# Nanobody design against a Flavobacterium DUF7793 protein

This site on a DUF7793 domain-containing protein from Flavobacterium posed a problem of mixed chemistry: a binder had to cover a largely hydrophobic helical surface while accommodating polar and charged residues beside it. All structures and binding changes here came from computational prediction, and none was measured.

Target sequence: MTELENEFIRFWIVDGILYSKFKREVNFDLDIIKKLIETRHAISNNVNQYWCYDVKEANEFPKECRDYADIHGQDFLFACALVINSHIQKFLFNTFLKLKKSKIPFQAFTDNEKAMEWLMEIKAKNES

Starting nanobody: EVQLVESGGGLVQAGGSLRLSCVASGIDIEDNIVAWYRQPPGNERDWVATIIYDEEYYADSVKGRFTVSRDNAKNTLYLQMNSLEPEDTATYYCWDLWSRIWGQGTLVTVSS

Each design was compared with the parent sequence, the best one up to that point. Numbering runs sequentially along each chain, and all mutations were in the nanobody.

## 1. Asn32Trp + Leu97Val

Asn32 in CDR1 grazed target Arg66, while Leu97 in CDR3 packed against target Leu92, Phe93 and Phe96. Set against the starting sequence, the variant was predicted to bind far more weakly. Trp32 reached target Arg66 and Val97 gained a backbone hydrogen bond to target Gln89. However, Val97 lost target Phe96, and framework Tyr37 lost its hydrogen bond to target Ile88, suggesting a poorer overall fit.

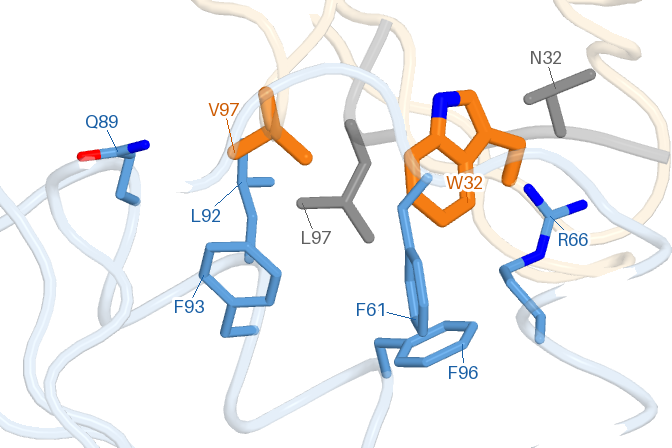
Leu97Val and Asn32Trp near target Arg66, Leu92, Phe93 and Phe96, with old side chains gray, new ones orange and target residues blue. Dashes in these pictures mark polar contacts in a single prediction; only those that persist from model to model count as bonds in the text.

## 2. Asn32Tyr + Tyr57Leu

Asn32 had little contact, and Tyr57 in CDR2 rested on target Leu99. Together, the mutations produced a predicted gain in binding and were carried forward. Tyr32 hydrogen-bonded to the backbone of target Lys63, Leu57 only brushed target Thr95, and nanobody Trp98 gained target Phe93. The new bond may have helped, but neither mutation was tested alone.

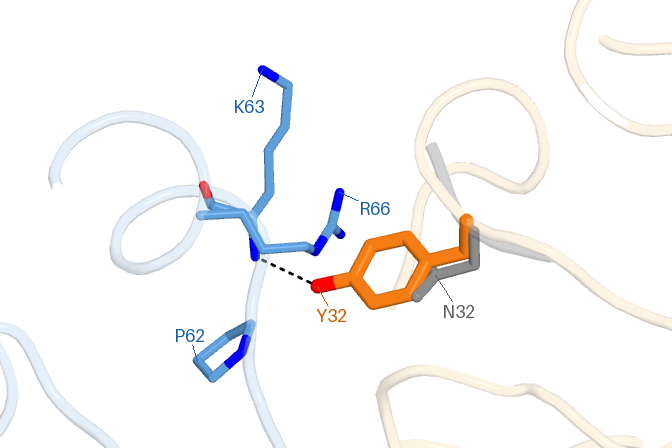
Asn32Tyr beside target Pro62, Lys63 and Arg66.

## 3. Tyr32Lys + Ile33Arg + Tyr53Asp

Tyr32 bonded to target Lys63, Ile33 in CDR1 covered target Leu92 and Phe96, and Tyr53 in CDR2 met target Phe96, Leu99 and Lys100. The computed outcome was a large loss of binding, with no reliable pose. Burying charges against hydrophobic side chains probably cost hydration without adequate compensation.

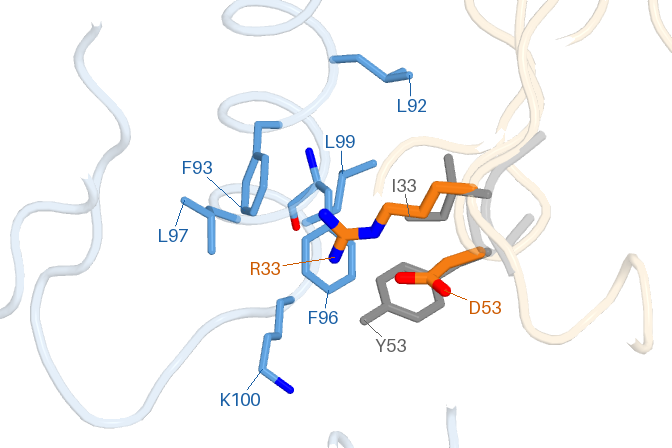
Tyr53Asp and Ile33Arg, overlaid on the parent pose, near target Leu92, Phe96 and Leu99.

## 4. Ile33Arg + Thr50Ile + Arg100Lys

Ile33 lay on target Leu92 and Phe96, and Thr50 in CDR2 on target Leu92. Arg100 in CDR3 touched target Asn59 and hydrogen-bonded to the backbone of target Ala58. Modelling suggested much poorer binding and could not settle on a complex. Arg33, shared with design 3, was a plausible cause because it put charge in a nonpolar spot.

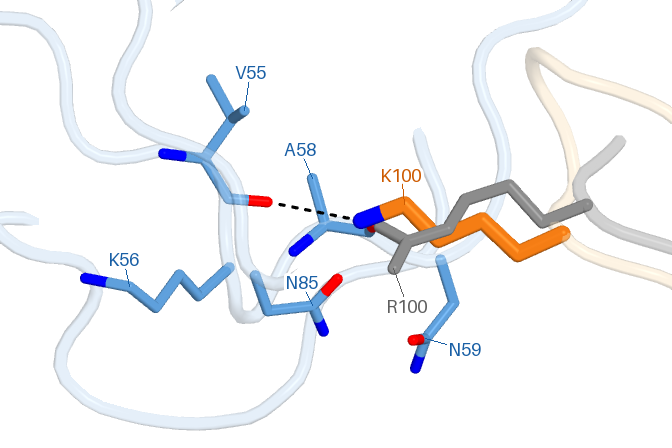
Arg100Lys near target Val55, Ala58 and Asn59.

## 5. Ala35Ser + Leu97Asn

Ala35 in CDR1 skimmed target Leu92, and Leu97 packed against target Phe93. The modelled variant associated less readily than the parent sequence. Both new residues kept these contacts, although nanobody Trp95 lost target Gln89 amid other shifts. Hydroxyl and amide groups probably suited these nonpolar neighbours less well.

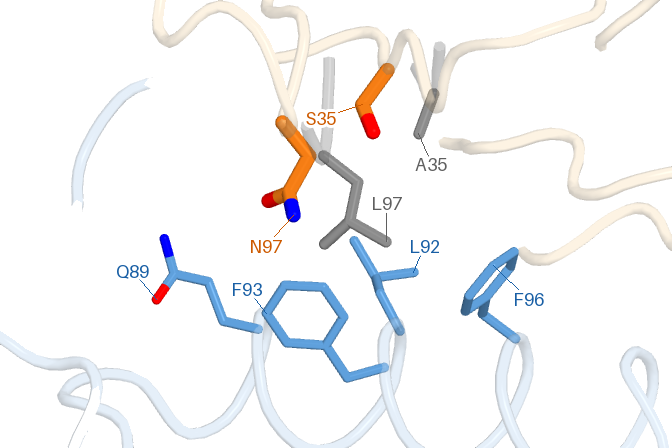
Leu97Asn and Ala35Ser near target Gln89, Leu92 and Phe93.

## 6. Ile52Arg + Leu97Ser

Ile52 in CDR2 sat among target Thr95, Phe96 and Leu99, and Leu97 against target Phe93. Compared with the parent sequence, the pair was predicted to reduce affinity sharply. No dependable pose emerged, plausibly because two hydrophobic contacts gave way to groups that prefer water.

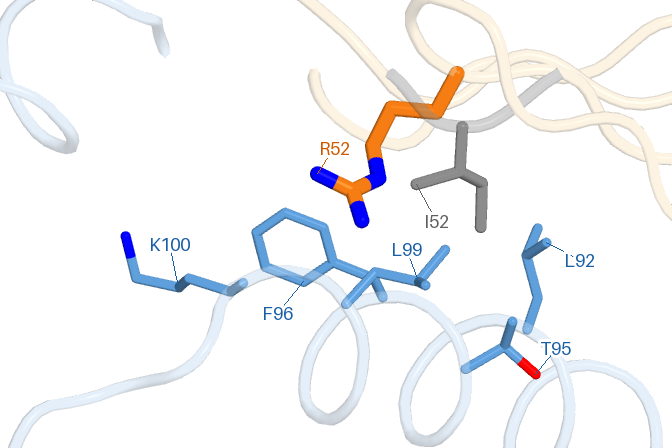
Ile52Arg, overlaid on the parent pose, near target Thr95, Phe96 and Leu99.

## 7. Tyr53Asp + Leu97Glu

Tyr53 contacted target Phe96, Leu99 and Lys100, and Leu97 contacted target Phe93. This variant was a far weaker predicted binder, and its placement was uncertain. Although target Lys100 offered an opposite charge, the carboxylates were probably poor partners for the surrounding rings.

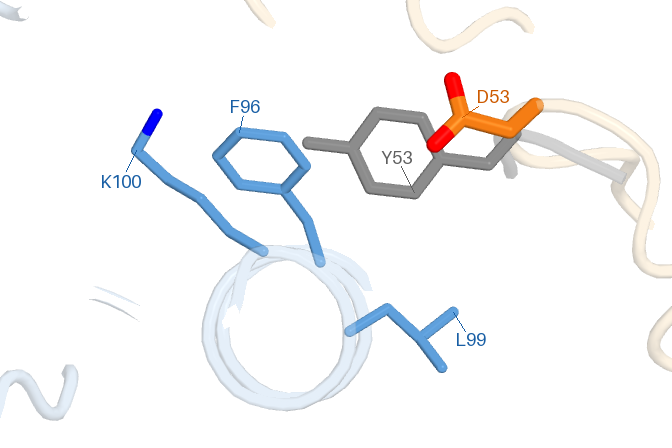
Tyr53Asp, overlaid on the parent pose, near target Phe96, Leu99 and Lys100.

## 8. Asp31Lys + Tyr32Ser + Ile52Phe

Asp31 in CDR1 touched target Lys63 and made a backbone hydrogen bond to target Arg66. Tyr32 also engaged target Lys63, while Ile52 met target Thr95, Phe96 and Leu99. The mutations produced a steep loss in computed binding, leaving no trustworthy pose. Lys31 may have been repelled by its basic neighbours, or Phe52 may have been too bulky.

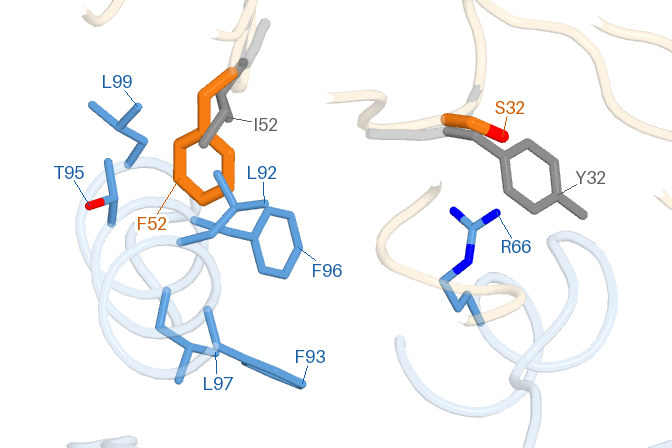
Ile52Phe and Tyr32Ser, overlaid on the parent pose, near target Arg66, Thr95, Phe96 and Leu99.

## 9. Tyr32Asn + Tyr53Leu

Tyr32 bonded to target Lys63, and Tyr53 spanned target Phe96, Leu99 and Lys100. The outcome was no real change in predicted binding, so the parent sequence stayed. Asn32 only grazed target Arg66, and Leu53 kept just target Leu99. Neither tyrosine appeared indispensable, though the contacts did not explain why these losses cost so little.

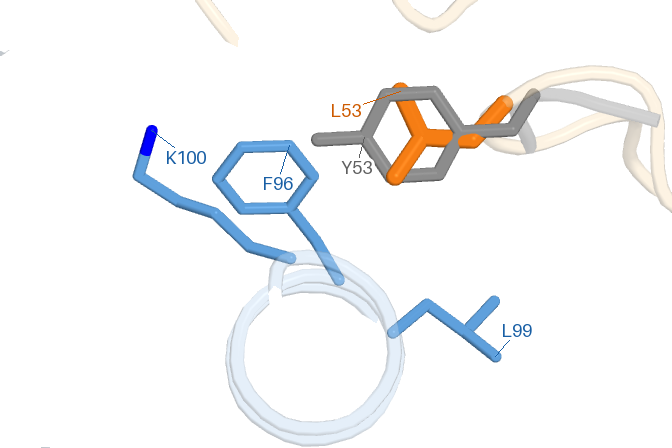
Tyr53Leu near target Phe96, Leu99 and Lys100.

## 10. Ile33Val + Leu57Ile

Ile33 packed against target Leu92 and Phe96, while Leu57 brushed target Thr95. The prediction suggested essentially unchanged binding, and neither mutation was kept. Val33 preserved the packing and Ile57 remained peripheral, as might be expected of exchanges between similar aliphatic side chains.

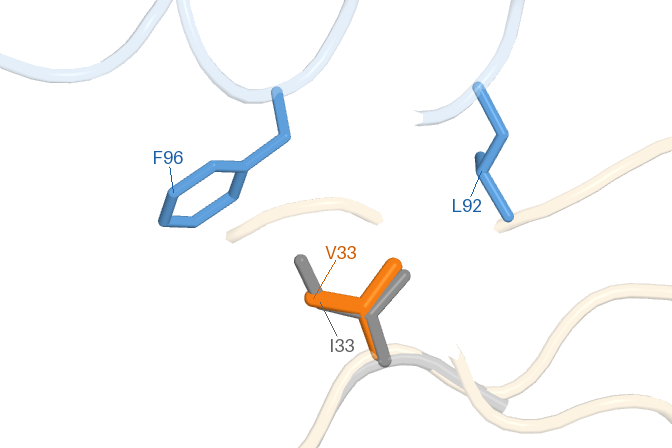
Ile33Val against target Leu92 and Phe96.

## 11. Leu97Phe + Arg100Lys

Leu97 touched target Phe93, and Arg100 engaged target Ala58 and Asn59. The modelled variant associated more readily and became the parent sequence. Phe97 packed against target Gln89 as well as Phe93. Lys100 kept target Asn59 and traded the backbone bond for a hydrogen bond to target Gln89. Nanobody Trp47 and Ile52 also gained target Leu92. Broader aromatic packing and the new bond could each have contributed.

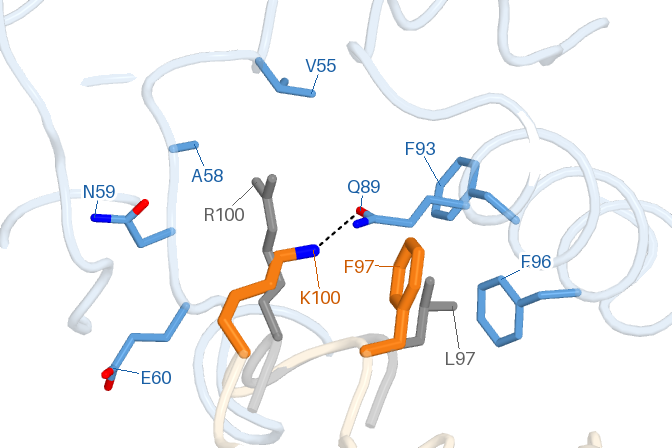
Arg100Lys and Leu97Phe near target Asn59, Gln89 and Phe93.

## 12. Tyr32Trp + Trp95Phe + Ser99Lys

Tyr32 now lay against target Pro62 and Lys63, still with its hydrogen bond. In CDR3, Trp95 packed against target Gln89 and Ser99 grazed target Glu60. The combination was predicted to reduce affinity greatly. Lys99 formed a salt bridge with target Glu60, but Trp32 lost target Lys63, Phe95 drew away from target Gln89, and nanobody Lys100 lost its bond there. An exposed salt bridge apparently could not offset these losses.

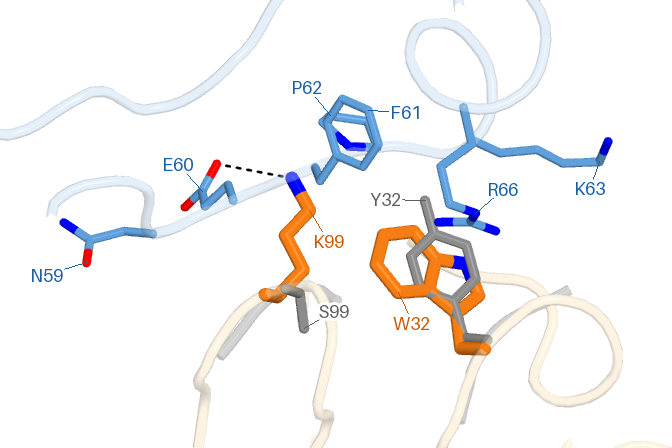
Tyr32Trp and Ser99Lys near target Glu60, Pro62 and Lys63.

## 13. Tyr53Gly + Ser99Asp + Lys100Ser

Tyr53 covered target Phe96 and Leu99, Ser99 skimmed target Glu60, and Lys100 engaged target Asn59 and Gln89. Set against the parent sequence, this was a much weaker predicted binder. Gly53 and Asp99 made only glancing contacts, and Ser100 had no lasting partner. Lost packing, the missing hydrogen bond and repulsion from target Glu60 were all possible causes.

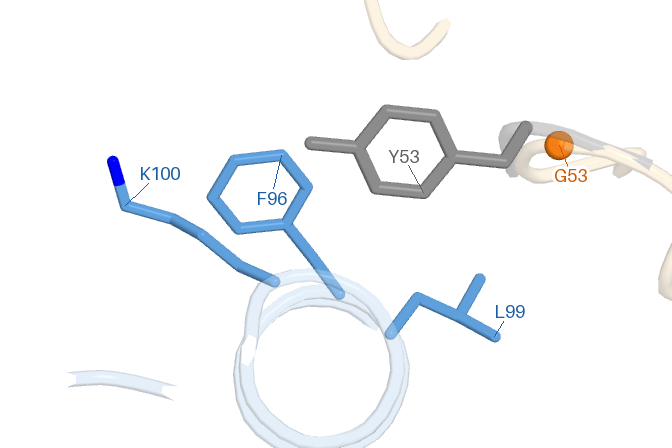
Tyr53Gly near target Phe96, Leu99 and Lys100.

## 14. Tyr53Phe + Glu55Leu + Ser99Thr

Tyr53 rested on target Phe96 and Leu99, Glu55 in CDR2 on target Leu99, and Ser99 lightly on target Glu60. These mutations produced a gain in computed binding and were carried forward. All three kept the same partners. Removing a hydroxyl and a carboxylate beside target Leu99 may have made that patch easier to bury, although no mutation was isolated.

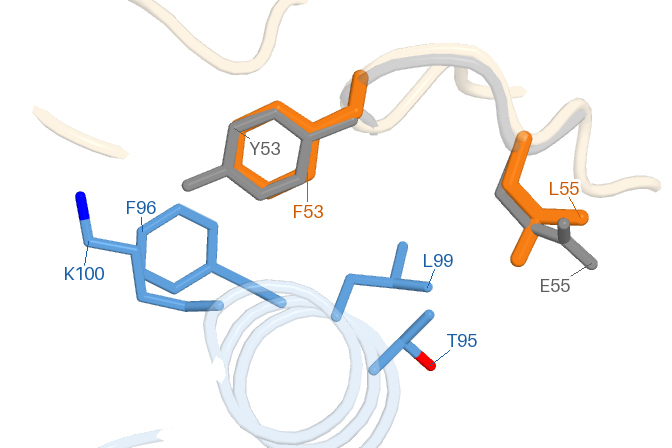
Tyr53Phe and Glu55Leu near target Phe96 and Leu99.

## 15. Asp31Glu + Ile52Val + Thr99Ser

Asp31 engaged target Lys63 and Arg66, Ile52 met target Leu92, Thr95, Phe96 and Leu99, and Thr99 brushed target Glu60. The predicted outcome was a large loss of binding. Glu31 gained a salt bridge with target Lys100, and Ser99 a backbone hydrogen bond with target Phe61. However, Val52 lost target Leu92, and both Glu31 and nanobody Tyr32 left target Lys63, suggesting that CDR1 had shifted unfavorably.

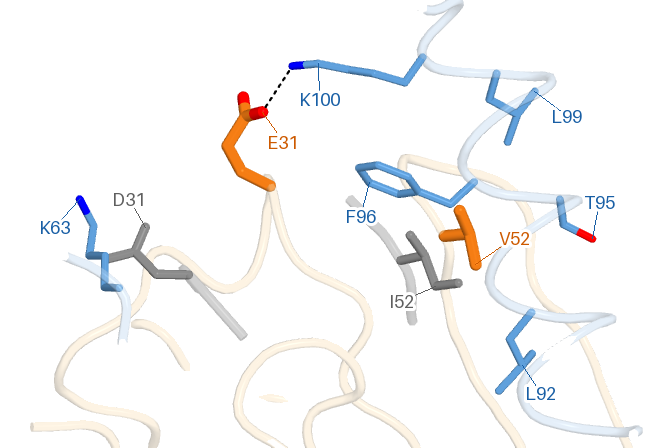
Ile52Val and Asp31Glu near target Lys63, Leu92, Phe96 and Lys100.

## 16. Leu55Phe + Phe97Ile + Thr99Lys

Leu55 packed against target Leu99, Phe97 against target Gln89 and Phe93, and Thr99 grazed target Glu60. Modelling suggested far poorer binding and gave no credible pose. Branched isoleucine may have fitted poorly where the flat ring had been, but the causes could not be separated.

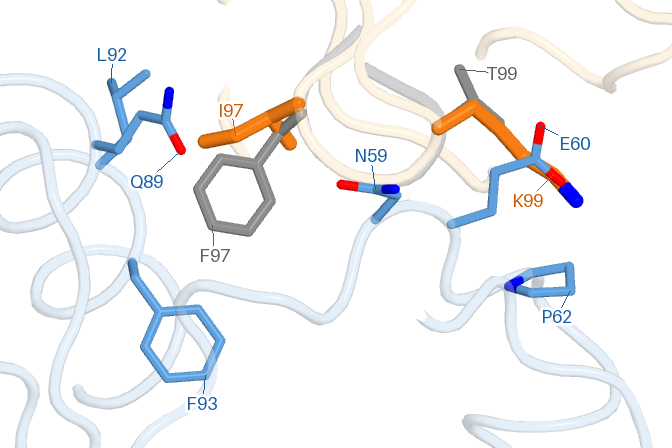
Phe97Ile and Thr99Lys, overlaid on the parent pose, near target Glu60, Gln89 and Phe93.

## What the predictions favored

Design 14 was the best overall, with a confidently modelled interface and far better predicted binding than the start. It carried Asn32Tyr + Tyr53Phe + Glu55Leu + Tyr57Leu + Leu97Phe + Ser99Thr + Arg100Lys.

Final nanobody: EVQLVESGGGLVQAGGSLRLSCVASGIDIEDYIVAWYRQPPGNERDWVATIIFDLELYADSVKGRFTVSRDNAKNTLYLQMNSLEPEDTATYYCWDFWTKIWGQGTLVTVSS

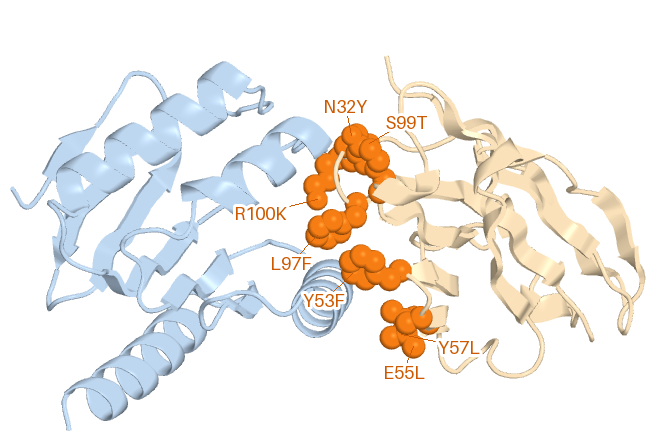
The final complex, with the target pale blue, the nanobody pale orange and side chains that differ from the start as orange spheres.

The predictions favored nonpolar cover for the target surface from Ile88 to Leu99. On the nanobody, that meant isoleucine or valine at 33, isoleucine at 52, a hydrophobic residue at 53, leucine at 55 and phenylalanine at 97. Nanobody Trp47 and Trp98 were never mutated but contributed broad contacts, with Trp98 also bonding to the backbone of target Phe61.

At the polar rim, the favored arrangement placed nanobody Asp31 and Tyr32 by target Lys63, Trp95 and Lys100 by target Gln89, and a small neutral residue at 99. Because mutations always came in groups, these preferences remain inferences. The predictions argued against charge at nanobody positions 33, 52 and 53, polar or β-branched residues at 97, tryptophan at 32, and salt bridges gained at the expense of existing packing and hydrogen bonds.